The starting design is a nanobody directed at a bacterial glycosyltransferase, or possibly a single domain of it.

Target sequence: KYIGILSRFQKRPFLKVFDYMVLLSGPEPQRSLLEDILLKSFRNTTQKVLFVRGIFSEEELENNNPNISIKNLLLGADLEEALNSSEVIISRPGYTTLMDLAKLQKKAFFIPTPGQPEQKYLAKRLQKQEMAPFCQQEEFAIQKLEKLKEYPALQDTGFGFDRSSLFGLFEGK

Starting nanobody: QVQLVESGGALVQPGGSLRLSCAASGFAVSKYSTRWYRQAPGKEREWVAGMLRITGDTSYEDSVKGRFTISRDDARNTVYLQMNSLKPEDTAVYYCNVYRSDDYWGQGTQVTVSS

The two are predicted to dock like this:
């Protein structure tokens, strides 16, 4: 029996600023490909979006939409504040990310990395268990986010009830 | 060493405007998320407006959206709250707050909206 979700982050009473936060991670080329898809999809948004590219760079990406804020990288306290200030997180479905988002009780929309069956399997399990929706990277369109209306925020206790339930989410067997 | 000093609170008629200032010393205000809170007599302190350090993006409590504007002047190391179309229910002590890992607060400034 787990004693709760392990995460480096704490849920905080931050003000909500962003409707969506895109949190990119992982190696190239898939990070850049997803970046391009999501930036195009949000190009004309009227909702507030924080876009975190997940790269080490001093060059800022140019952006013409004032509703989109773009950062190359956020770590530590800055990442925690950003997550706590965002209603929905769009990211890859990884173990650490899932635990962090559940601790923070965030709504999540997952986009598995093409060619990584572990991520795809986890995303399918989360959707089946009514915890979070997902779609394949090449199928993403802004309308897919409407699925979020059917899902609650991830729960801090959703994984901590029982060890075999948690292992089932992360194991392929 | 961190100090926040609010000013600009006053008695004003309904429909009037006020601009609150929060002068910071001992740190650069641009390095912290900044917020305004208010506390009416006998009530808990409530959040009013905020500005995130990481992006400069702002957010407002629903009852003040469109009437209040938070802003920052880094050269003067000061945060502002412009309050327009004031209503009696805006009567409260207004507090400036900075946040990063810990909360730091000013002493408050009284705003009274009364005919």

Residues are numbered sequentially along each chain, not by an antibody convention. Every structure and ranking here comes from computation, with no affinity measured.

The nanobody sits mainly on its CDR2, which reaches the target's loop from R12 to F18, its helix from A77 to S85, and strand residues S69 and K71. Binder S33 in CDR1, W47 in the framework and Y99 in CDR3 add further contacts. Each variant is compared with the parent sequence, the best design up to that point.

The first variant is I54->P/T55->Q. Binder I54 rests against target L74, D78 and A82 and makes a backbone hydrogen bond to K71, while T55 lies against F18 and S69. Predicted binding is weaker, and the complex cannot be placed reliably. Proline may constrain the loop and glutamine may crowd it, but their effects cannot be separated.

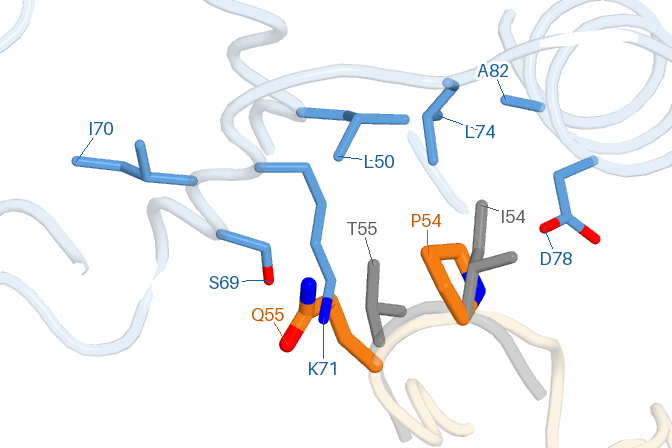
I54->P/T55->Q laid onto the parent's pose near target S69, K71, L74 and D78, with old side chains gray, new ones orange and target residues blue. The close-ups each come from a single predicted structure, whose polar contacts are dashed; some don't hold up in repeat predictions, and the text doesn't count them.

I54->T/S59->N pairs that isoleucine with binder S59, which touches target V17 and hydrogen-bonds to the backbone of K16. The variant ranks lower, with no dependable model of its interface. Threonine offers less nonpolar surface to L74 and A82, although the asparagine could also be responsible.

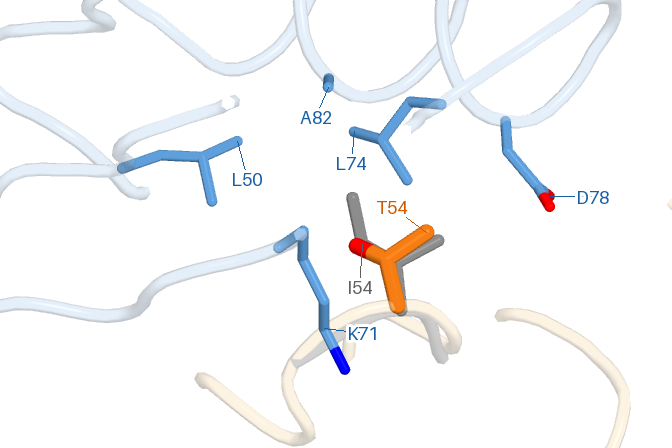
I54->T beside target L50, K71, L74, D78 and A82.

In S33->N/D57->L, the binder's serine hydrogen-bonds to target E81. Its aspartate forms a salt bridge with K48, hydrogen-bonds to S69 and touches V17 and F18. Predicted affinity falls, and the binding mode becomes uncertain. Leucine cannot supply the aspartate's polar bonds, a plausible cost, but neither mutation is tested alone.

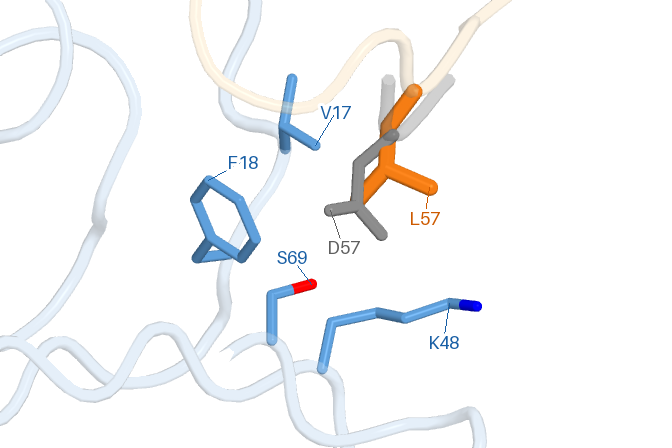
D57->L with target V17, F18, K48 and S69.

G50->R/Y99->F replaces binder G50, which only grazes target L15, and Y99, which lies against R12 and F14 and hydrogen-bonds to R12. This pair ranks lower and gives no trustworthy placement. Arginine may not fit where glycine was, and phenylalanine lacks the tyrosine's hydroxyl.

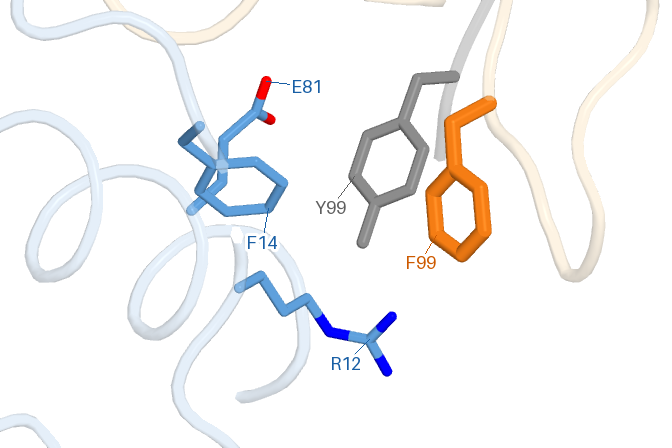
Y99->F laid onto the parent's pose near target R12, F14 and E81.

S59->T adds a methyl group to the binder serine beside target K16 and V17. Predicted binding is essentially unchanged, so the parent sequence stays. Threonine keeps the bond to the K16 backbone and touches L15 as well as V17. Binder Y99 gains a hydrogen bond to E80, while T55 loses contact with S69 and D57 fits less closely against K48. These shifts may cancel.

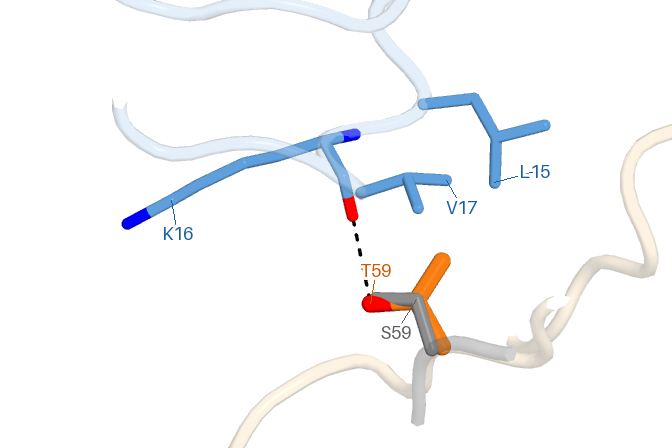
S59->T next to target L15, K16 and V17.

L52->H/S59->Y alters the same serine along with binder L52, which nestles between target loop residues V17 and F18 and helix residues E81 and S85. Predicted affinity drops, and no convincing complex emerges. Either ring could be too bulky for its site.

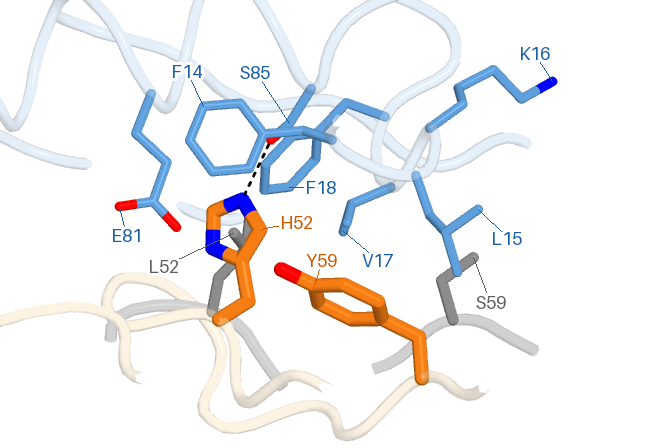
L52->H/S59->Y near target L15, K16, V17, F18, E81 and S85.

I54->H changes only the binder isoleucine that meets target L74, D78 and A82. It ranks lower, with an unresolved binding mode. Here the loss belongs to position 54, suggesting that this patch suits a branched aliphatic side chain better than a polar ring.

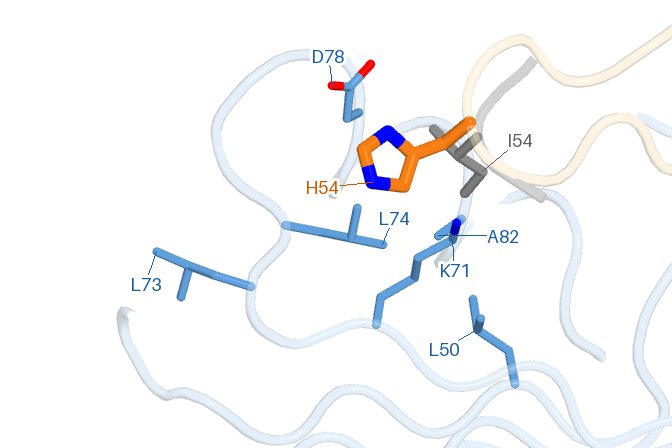
I54->H among target L50, K71, L74, D78 and A82.

L52->R/Y99->K puts positive charges in place of the binder leucine against target V17 and F18 and the tyrosine against R12 and F14. Predicted binding weakens, and the model cannot settle on an orientation. Arginine may be poorly accommodated by the nonpolar residues despite nearby E81, and lysine may repel R12.

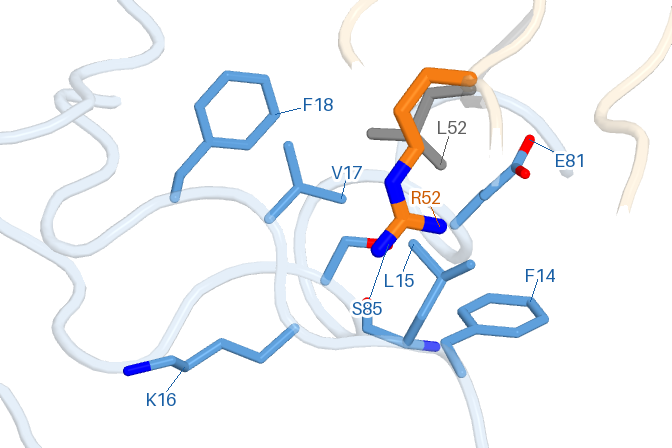
L52->R laid onto the parent's pose near target V17, F18, E81 and S85.

R35->Y/I54->G exchanges binder R35, which brushes target P13, F14 and L15, and the isoleucine against L74 and A82. The result ranks lower, without a reliable interface. Glycine removes the side chain that covered that patch, though the tyrosine's share of the loss is unknown.

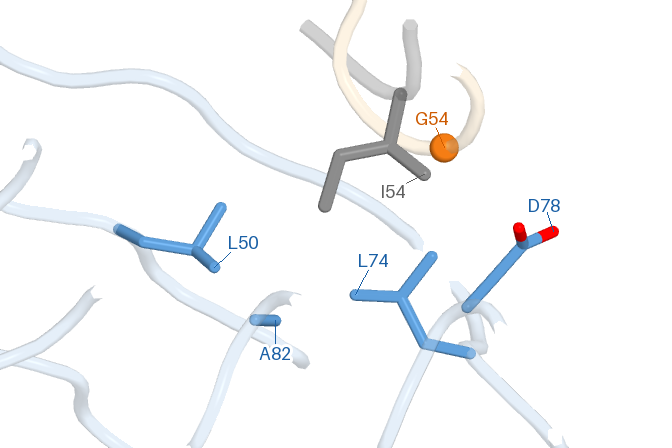
I54->G facing target L50, L74, D78 and A82.

L52->Y acts alone on the binder leucine between target V17, F18, E81 and S85. Predicted affinity falls, and the nanobody's position is uncertain. As with histidine and arginine, a larger, more polar side chain probably fits poorly between loop and helix.

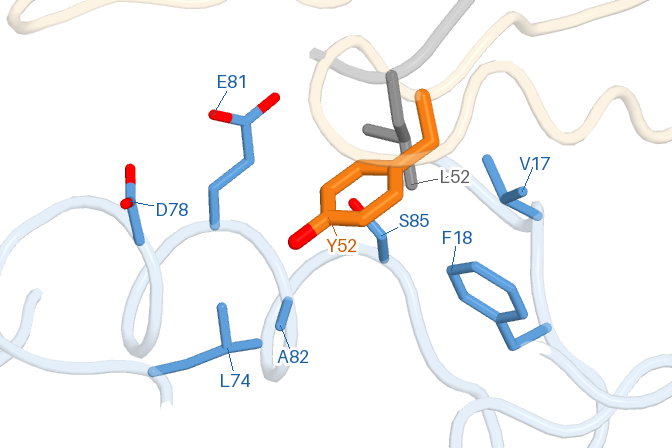
L52->Y with target V17, F18, E81 and S85.

T58->Y/R100->H involves binder T58, in marginal contact with target V17 and K48, and R100, which has no lasting contact. Predicted binding is stronger, and this becomes the parent sequence. Neither new side chain consistently touches the target. Binder Y99 gains a hydrogen bond to E80, while L52 loses contact with S85 and D57 fits less closely against K48. The contacts do not explain the gain.

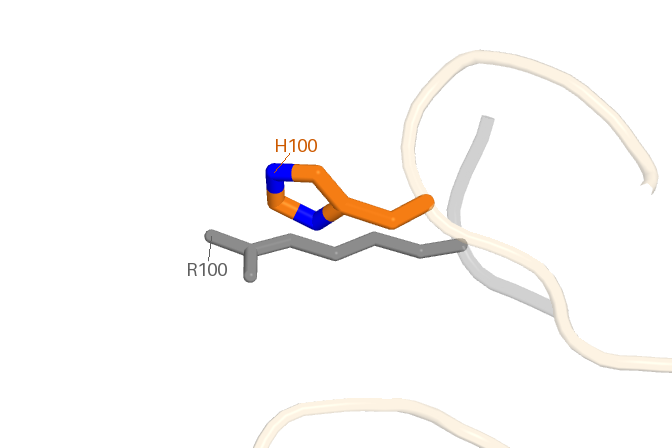
R100->H, with no target residue close enough to be drawn.

On this background, Y99->K replaces a binder tyrosine that hydrogen-bonds to target R12 and E80 and lies against R12, F14 and E81. The variant ranks lower. The lysine sits close to R12, so charge repulsion and the missing aromatic ring are likely causes.

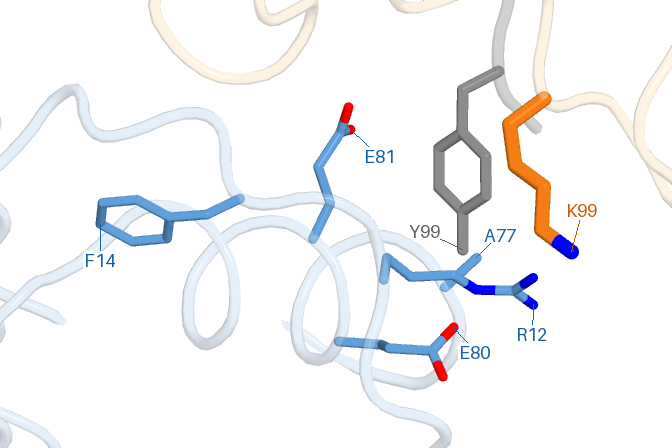
Y99->K near target R12, F14, E80 and E81.

S59->T/Y99->K combines that substitution with a change to the binder serine bonded to the target's K16 backbone. Predicted binding is again weaker, now with no credible placement. The lysine is the likelier cause, given its effect alone.

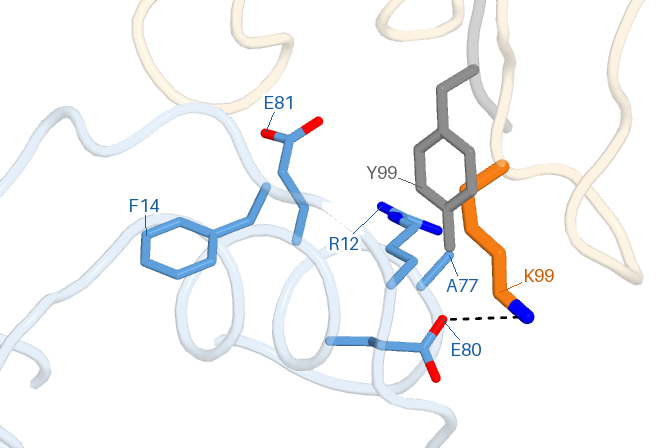
Y99->K in the double mutant, with target R12, F14, E80 and E81.

R35->N/S59->T changes the same serine and binder R35, which in the current parent rests against target F14. Predicted affinity rises sharply, and both mutations are carried forward. N35 only skims R12 and L15, while T59 lies against L15 and V17. Binder L52 now reaches L15 and S85, and R53 gains a backbone hydrogen bond to E81 as S33 loses its bond there. Removing a long, positive side chain near target R12 may let the nanobody settle closer. S59->T was neutral earlier, which hints at a role for N35, but that mutation is never isolated.

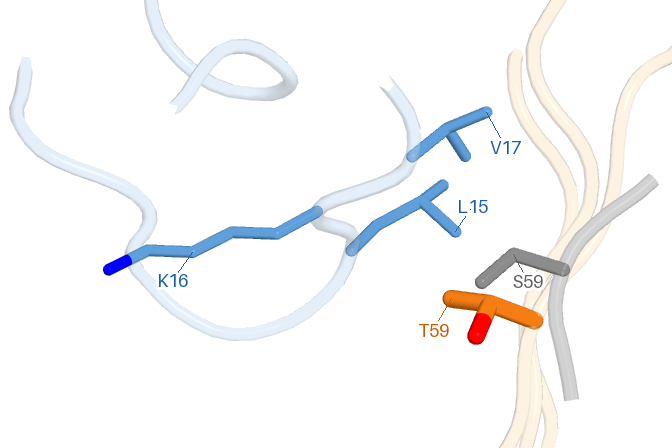
S59->T in the double mutant, beside target L15, K16 and V17.

Y58->T restores the binder's original threonine in place of a tyrosine with no persistent target contact. It ranks higher and is kept. T58 just grazes target V17, binder S33 regains its hydrogen bond to E81, and T59 bonds to the K16 backbone. Binder W47 loses contact with L15, and D103 loses a salt bridge with R12. The benefit is probably indirect, and suggests that R100->H drove the earlier paired gain, although the backgrounds differ.

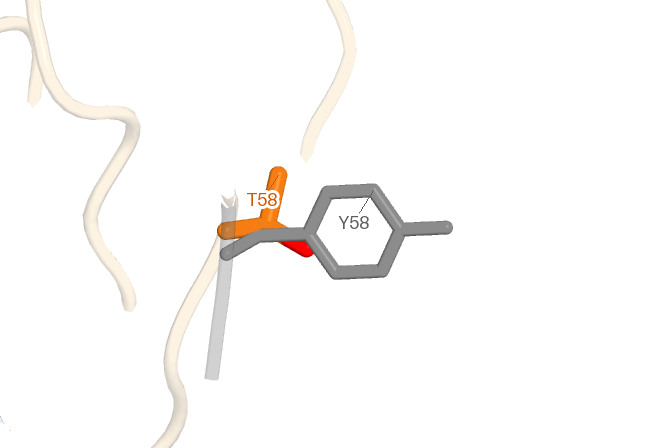
Y58->T, with no target residue close enough to be drawn.

This design, carrying R35->N/S59->T/R100->H relative to the start, is the best overall. It ranks far higher than the starting nanobody, and its interface is predicted with confidence.

Final nanobody: QVQLVESGGALVQPGGSLRLSCAASGFAVSKYSTNWYRQAPGKEREWVAGMLRITGDTTYEDSVKGRFTISRDDARNTVYLQMNSLKPEDTAVYYCNVYHSDDYWGQGTQVTVSS

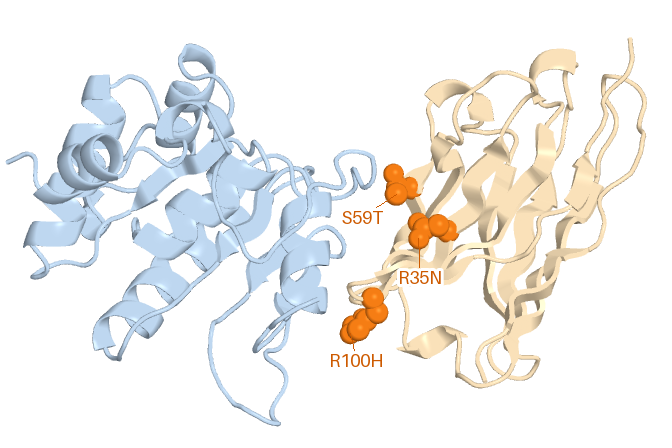
The final complex, with the target pale blue, the binder pale orange and side chains that differ from the start as orange spheres.

For this target, the predictions favor an aliphatic CDR2 core, with binder L52 against target L15, V17 and F18, and I54 against L74 and A82. Polar anchors surround it in the best model: binder S33 to target E81, R53 to D78, D57 to K48, and T59 to the K16 backbone. Tyrosine suits binder position 99, lying against target R12 and hydrogen-bonding to E80. The best combination also has a short, neutral asparagine at 35, threonine at 58, and histidine at 100 touching target A77. The predictions argue against large or polar rings at 52 and 54, tyrosine at 58, and a lysine at 99 that brings positive charge close to target R12.